Editing a minibinder against an ACB domain-containing protein

We start with a minibinder of 81 residues, whose three helices sit against an ACB domain-containing protein. All structures and effects of edits here are inferred by computation, not measured.

Target sequence: MVSQEFEEKAKAVQNLPNKPSNDELLKLYSLYKQATVGDCNTERPTGLLQMKDKSKWDAWNKLKGLSPEDAEQQYIDLVNELSKKYASK

Starting design: SNESEEESEAARARLERELREAVKEARRLRAEMKENPEKREELREIVFEYLLYLDILFELAGFAGEAEDTIDRLEAKFEAQ

The two are predicted to dock like this:
Amino acid sequence: MVSQEFEEKAKAVQNLPNKPSNDELLKLYSLYKQATVGDCNTERPTGLLQMKDKSKWDAWNKLKGLSPEDAEQQYIDLVNELSKKYASK
Amino acid sequence: SNESEEESEAARARLERELREAVKEARRLRAEMKENPEKREELREIVFEYLLYLDILFELAGFAGEAEDTIDRLEAKFEAQ
Repeated sequence: MVSQEFEEKAKAVQNLPNKPSNDELLKLYSLYKQATVGDCNTERPTGLLQMKDKSKWDAWNKLKGLSPEDAEQQYIDLVNELSKKYASK
Repeated sequence: SNESEEESEAARARLERELREAVKEARRLRAEMKENPEKREELREIVFEYLLYLDILFELAGFAGEAEDTIDRLEAKFEAQ
């Protein structure tokens, strides 16, 4: 179960003044999945038109073993970091 | 709960606007791919960046299912050509 702060920070990503890089987005996504679902429990996508799904899966799968609670805190910290990074742009 | 609903509606509107812009850009890029075959891989990467961006944003905002049809249709258009 995730906190209200986590849910608010997840929505805040769309309000960043600049679009995060794909790497930053994938990191956010992976932490979000680890916090809300836990360890990656699906098979890696293999289709030709599944490149975004492959990237998402790889990022999430790397976090196996990270507790949902730690993933939640890392997610909140990353959103705060990105907000600060882009605040002066 | 009214605050939460207002915030969700504003978030949805922002994301829907972004999705509409991505659809327009994807159509333009698809036409450009037909006119410039040597740029095909570059233009496909730009489309993937848009799709990844929107896919993640909708999921993080709690609206994952709402963009899925549109994103799938975009993928199908590029698959067909």

The binder's second helix makes most of the contact. Its Leu52 and Ile56 lie against a patch formed by target Leu25, Leu26 and Tyr29, its Leu60 meets target Val13 and Tyr32, and its Glu59 forms salt bridges with target Lys33 and Lys56. The first helix offers a hydrogen bond from Arg14, and the third reaches target Leu49 and Lys52. Each trial edits the best design so far, initially this one.

Is predicted complex formation favoured or disfavoured by changing leucine 51 to aspartate and isoleucine 71 to glutamine?

Result: Strongly disfavoured. Binder Leu51 only grazes target Lys52, while Ile71 rests against it. The variant cannot be placed reliably, so its contacts are unknown; losing two hydrophobic side chains may unsettle the binder's own packing.

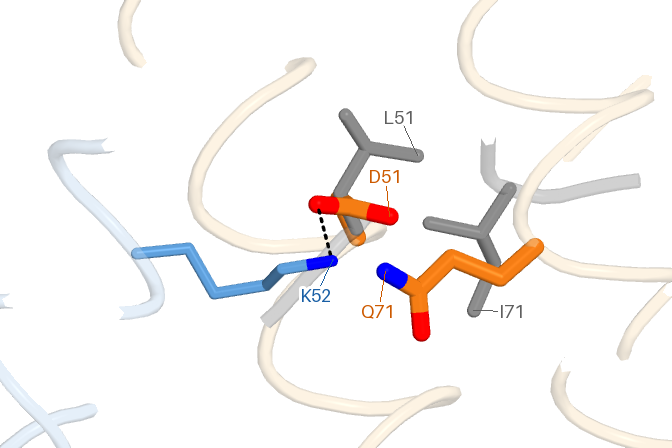
Leucine 51 to aspartate and isoleucine 71 to glutamine beside target Lys52, with old side chains gray, new ones orange and target residues blue. Throughout, dashed lines are the polar contacts of just the one model drawn; only those that persist from model to model count as bonds in the text.

Would isoleucine 56 to histidine, with glutamate 59 to leucine, help or hurt the modelled interaction?

Result: Hurt, badly. No dependable arrangement emerges. Plausibly, a polar ring suits the patch around target Leu25 and Tyr29 less well than isoleucine, and leucine cannot replace the glutamate's salt bridges.

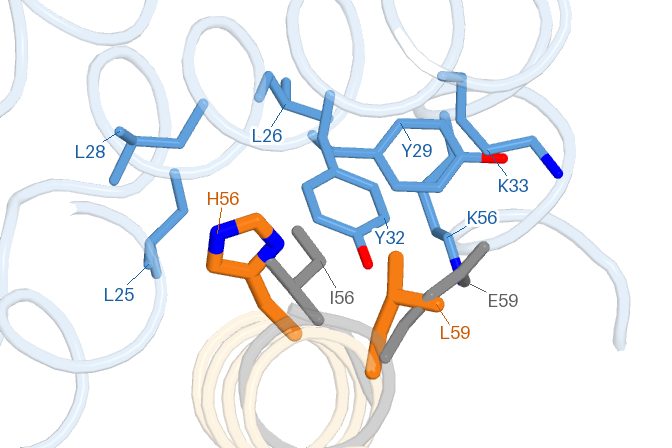
Isoleucine 56 to histidine and glutamate 59 to leucine, with target Leu25, Tyr29, Lys33 and Lys56.

Do leucine 52 to phenylalanine and isoleucine 71 to arginine improve predicted binding?

Result: No, it stays about the same, and neither edit is kept. Binder Phe52 retains the leucine's partners, target Asn22, Leu26, Lys52 and Lys56. Binder Arg71 trades packing against target Lys52 for a salt bridge to target Asp53, perhaps offset by repulsion from target Lys56.

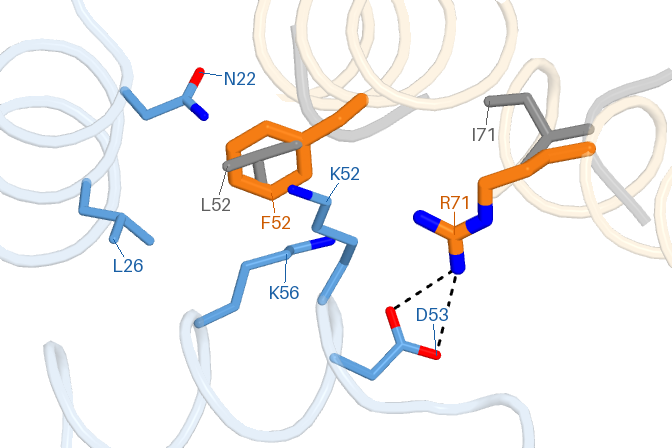
Leucine 52 to phenylalanine and isoleucine 71 to arginine, with target Leu26, Lys52, Asp53 and Lys56.

Is expected binding increased, decreased or unchanged by leucine 51 to lysine and leucine 57 to tyrosine?

Result: Decreased. Binder position 51 stays peripheral. Binder Tyr57 keeps target Val13 and Gln14, adding a hydrogen bond to the former's backbone and contact with target Leu25. However, the third helix loses links to target Leu49 and Lys52, so the larger ring may shift the binder.

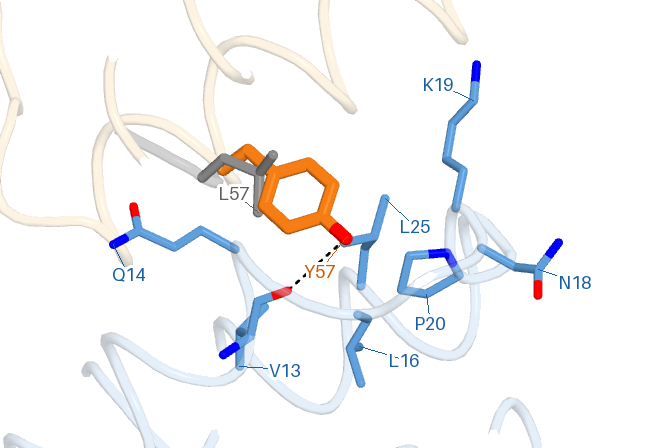
Leucine 57 to tyrosine, with target Val13, Gln14 and Leu25.

Do tyrosine 53 to methionine and isoleucine 56 to phenylalanine favour or disfavour the modelled complex?

Result: They disfavour it. Binder Met53 exchanges target Lys19 for Pro20, and binder Phe56 leaves target Leu25 and Leu26 for Leu28, Tyr32 and Tyr75. Binder Glu59 loses its hold on target Tyr29 and Lys56, possibly displaced by the ring.

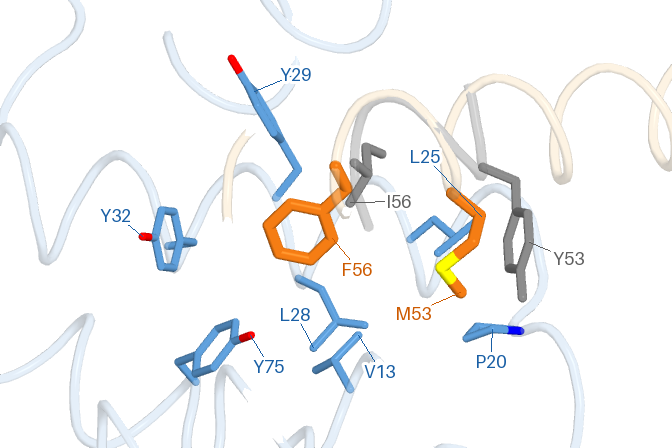
Isoleucine 56 to phenylalanine and tyrosine 53 to methionine, with target Pro20, Leu25, Tyr29 and Tyr32.

Would glutamate 59 to aspartate and leucine 60 to glutamine help or hurt the predicted interaction?

Result: Hurt. One carbon shorter, binder Asp59 seems unable to bridge to target Lys33 and Lys56. Binder Gln60 gains a hydrogen bond to target Tyr75 but gives up hydrophobic contact with target Val13.

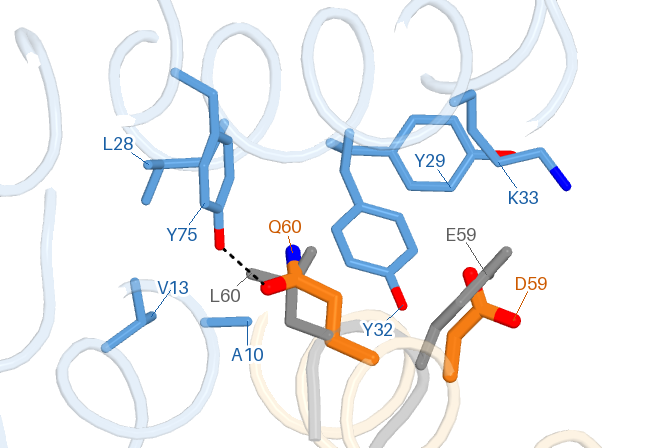
Leucine 60 to glutamine and glutamate 59 to aspartate, with target Val13, Tyr32, Lys33 and Tyr75.

Does computed binding improve with arginine 14 to tyrosine and isoleucine 56 to methionine?

Result: No, it gets worse. The edits replace the hydrogen-bond partner of target Asn15 and the branched side chain against target Leu25 and Leu26. The variant's placement is too uncertain to say which matters.

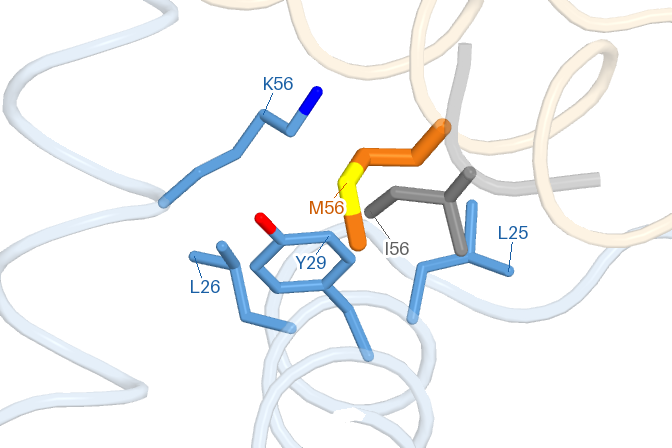
Isoleucine 56 to methionine, with target Leu25, Leu26, Tyr29 and Lys56.

Is complex formation predicted to be favoured or disfavoured by leucine 60 to methionine and isoleucine 71 to leucine?

Result: Favoured, and both edits enter the best design so far. Binder Met60 keeps target Val13 and Tyr32 and also reaches target Leu28 and Tyr75, while binder Leu71 eases away from target Lys52. The longer, flexible methionine probably fills this hydrophobic pocket better, though the paired edits share the credit.

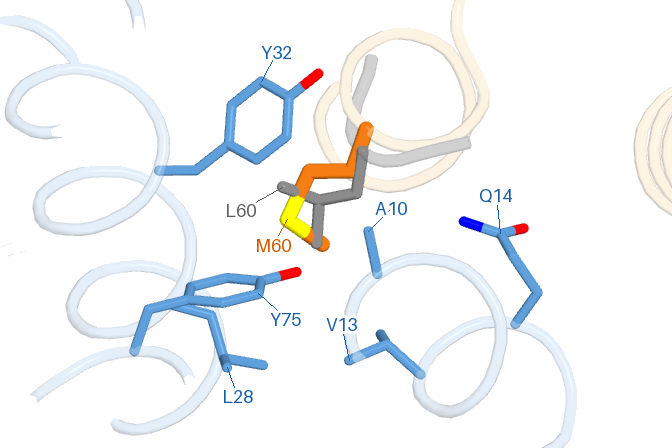
Leucine 60 to methionine, with target Val13, Leu28, Tyr32 and Tyr75.

Would leucine 15 to threonine and isoleucine 56 to methionine help or hurt the computed interaction?

Result: Hurt, greatly. Binder Leu15 only brushes target Gln14, whereas Ile56 is central to the binder's contact face. Again a Met56 variant has no trustworthy placement, suggesting that shape matters here as well as hydrophobicity.

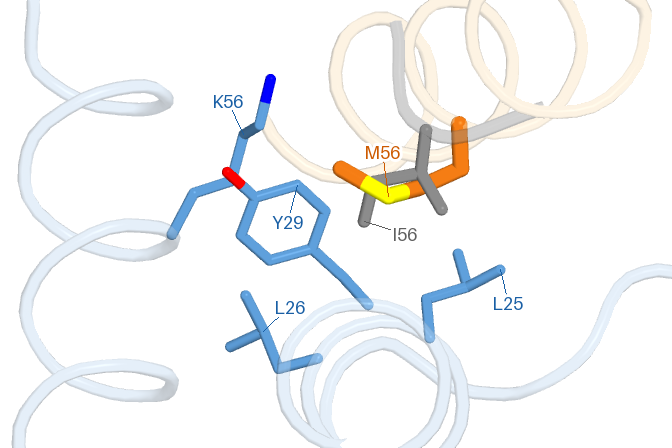
Isoleucine 56 to methionine beside target Leu25, Leu26, Tyr29 and Lys56.

Do arginine 14 to aspartate and tyrosine 53 to tryptophan strengthen predicted binding?

Result: No, it is far weaker. Binder Trp53 meets the same target residues as the tyrosine: Lys19, Pro20 and Leu25. The binder's short Asp14 loses the arginine's hydrogen bonds to target Gln14, a likely part of the cost.

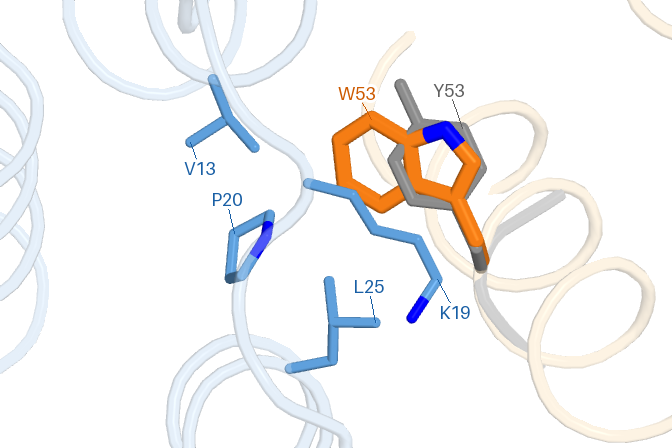
Tyrosine 53 to tryptophan, with target Lys19, Pro20 and Leu25.

Do valine 23 to alanine and aspartate 55 to serine leave modelled binding increased, decreased or unchanged?

Result: Increased, and both edits are carried forward. Binder position 23 has no lasting target contact either way. Binder Ser55 replaces a salt bridge to target Lys56 with a hydrogen bond and removes a negative charge near target Asp53. Binder Glu68, though itself near that aspartate, now pairs with target Lys52 and Lys56, so the charges may be better arranged.

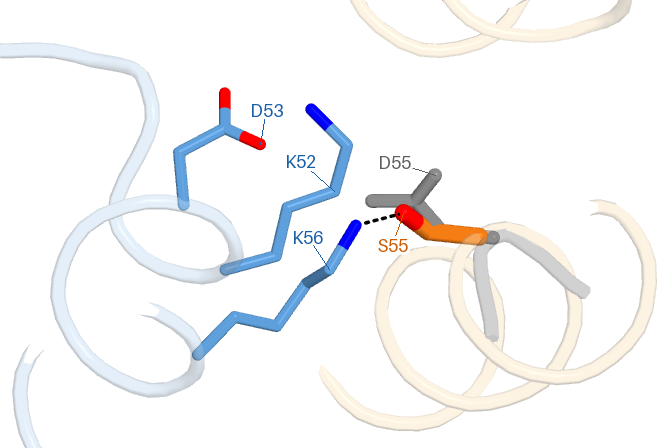
Aspartate 55 to serine, with target Lys52, Asp53 and Lys56.

Is the predicted complex favoured or disfavoured by serine 4 to tyrosine and aspartate 72 to serine?

Result: Heavily disfavoured. Binder Tyr4 loses the serine's hydrogen bond to target Lys11, and binder Ser72 reduces a salt bridge with target Lys52 to a hydrogen bond. Removing an acid near target Asp53 apparently guarantees no gain.

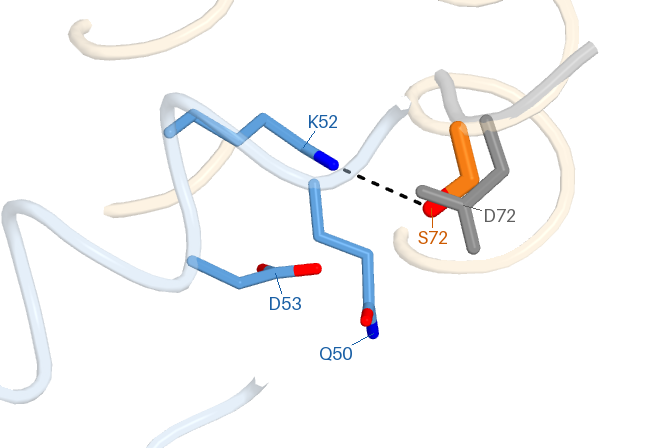
Aspartate 72 to serine, with target Gln50, Lys52 and Asp53.

Would glutamate 75 to asparagine and glutamate 79 to aspartate help or hurt expected binding?

Result: Hurt, by a wide margin. Binder Glu75 hydrogen-bonds to the backbone of target Gln50 and Met51, whereas Asn75 bonds only to that of target Leu49. Binder Asp79 still touches this leucine. The shorter side chains may grip the loop less well.

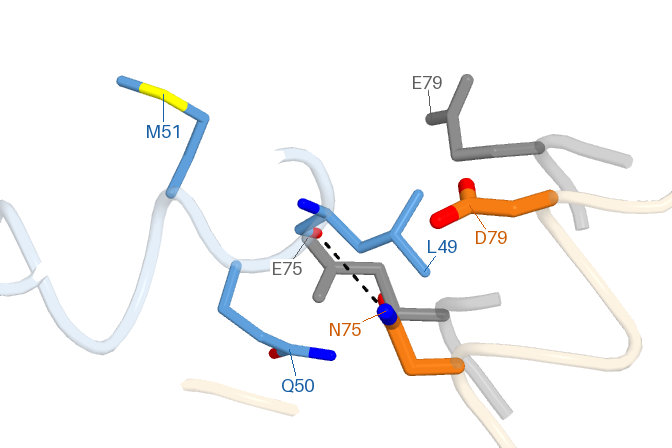
Glutamate 75 to asparagine and glutamate 79 to aspartate, with target Leu49, Gln50 and Met51.

Does modelled binding rise with leucine 15 to tyrosine and leucine 57 to methionine?

Result: No, it falls steeply. Binder Tyr15 finds no consistent partner, and binder Met57 keeps the leucine's contacts with target Gln14. Elsewhere binder Met60 loses target Val13, but the contacts do not readily explain so large a drop.

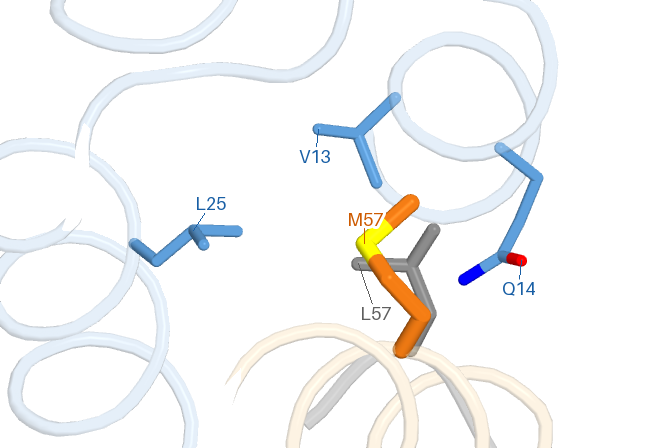
Leucine 57 to methionine, with target Val13, Gln14 and Leu25.

Is predicted binding increased, decreased or unchanged by leucine 52 to alanine and glutamate 59 to lysine?

Result: Sharply decreased, with no reliable model of the complex. Alanine presumably leaves a gap beside target Asn22 and Leu26, while lysine would face target Lys33 and Lys56 with a repelling charge.

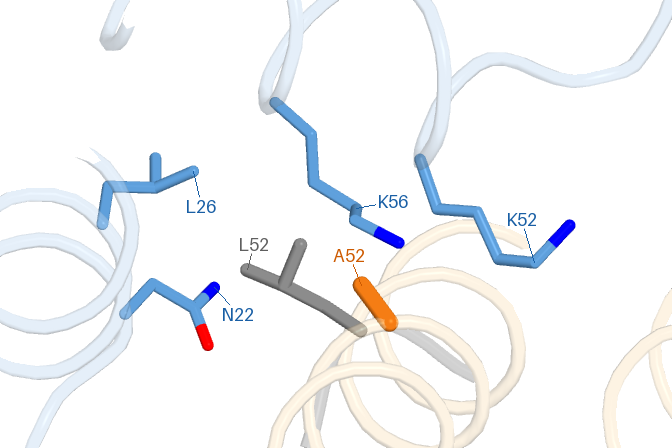
Leucine 52 to alanine, laid onto the earlier design's pose, with target Asn22, Leu26, Lys52 and Lys56.

Do glutamate 49 to histidine and glutamate 75 to aspartate favour or disfavour the computed complex?

Result: They disfavour it. Binder His49 gains packing against target Asn22 and a hydrogen bond to the backbone of target Pro20. Binder Asp75 keeps its charge but loses the bonds to target Gln50 and Met51, again suggesting that reach matters.

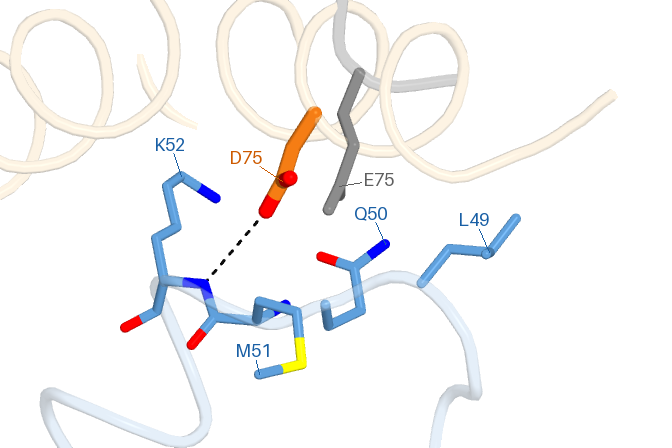
Glutamate 75 to aspartate, with target Leu49, Gln50, Met51 and Lys52.

Would methionine 60 to leucine and aspartate 72 to alanine help or hurt the modelled interaction?

Result: Hurt, severely. Binder Leu60 picks up target Ala10 but no longer reaches target Leu28, and binder Ala72 forfeits the salt bridge to target Lys52. Either loss could contribute.

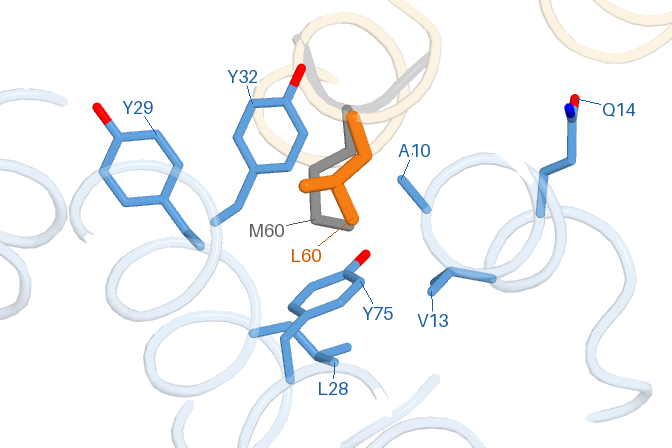
Methionine 60 to leucine, with target Ala10, Val13, Leu28, Tyr32 and Tyr75.

Do arginine 14 to lysine and tyrosine 53 to arginine improve expected binding?

Result: No, it worsens. Binder Lys14 keeps the hydrogen bond to the backbone of target Gln14 but loses the one to its side chain. Binder Arg53 still lies against target Lys19 and Leu25, but probably repels that lysine.

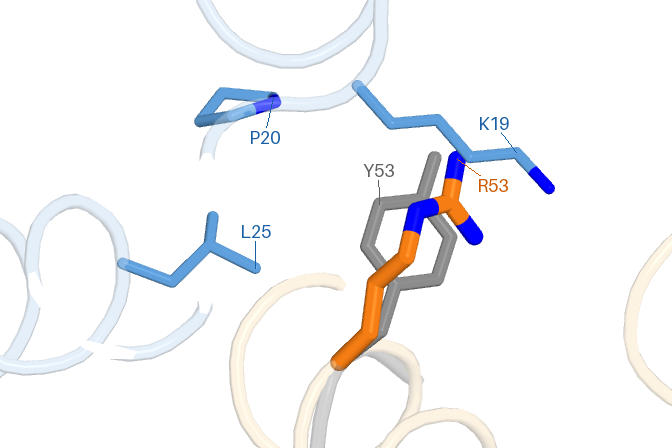
Tyrosine 53 to arginine, with target Lys19, Pro20 and Leu25.

The best design overall carries valine 23 to alanine, aspartate 55 to serine, leucine 60 to methionine and isoleucine 71 to leucine. Its interface is confidently modelled, and it is predicted to bind far better than the start.

Final design: SNESEEESEAARARLERELREAAKEARRLRAEMKENPEKREELREIVFEYLLYLSILFEMAGFAGEAEDTLDRLEAKFEAQ

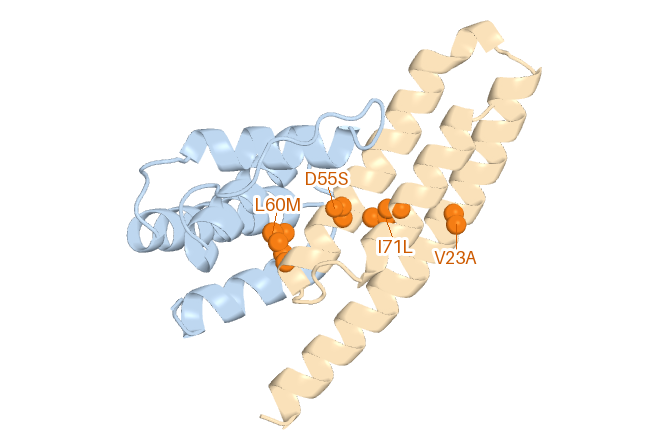
The whole final complex, with the target pale blue, the binder pale orange and side chains that differ from the start as orange spheres.

What, then, does this target want? Since edits come in pairs, each preference is an inference. The predictions favour a closely fitted hydrophobic centre on the binder's second helix: leucine or phenylalanine at 52, isoleucine at 56 against target Leu25, Leu26 and Tyr29, and methionine at 60 reaching target Leu28, Tyr32 and Tyr75. Binder Tyr53 and Leu57 are best retained alongside.

Around that centre, they favour polar side chains with enough reach: binder Arg14 for target Gln14, binder Glu59 for target Lys33 and Lys56, and binder Glu75 for the backbone of target Gln50 and Met51. Near target Lys52, Asp53 and Lys56, they favour a neutral Ser55 on the binder with its acidic Glu68 and Asp72 kept. They count against designs that replace binder Ile56, shorten Glu59 or Glu75, remove the charge at 72, or face the target's lysines with positive charge at binder positions 53 or 59.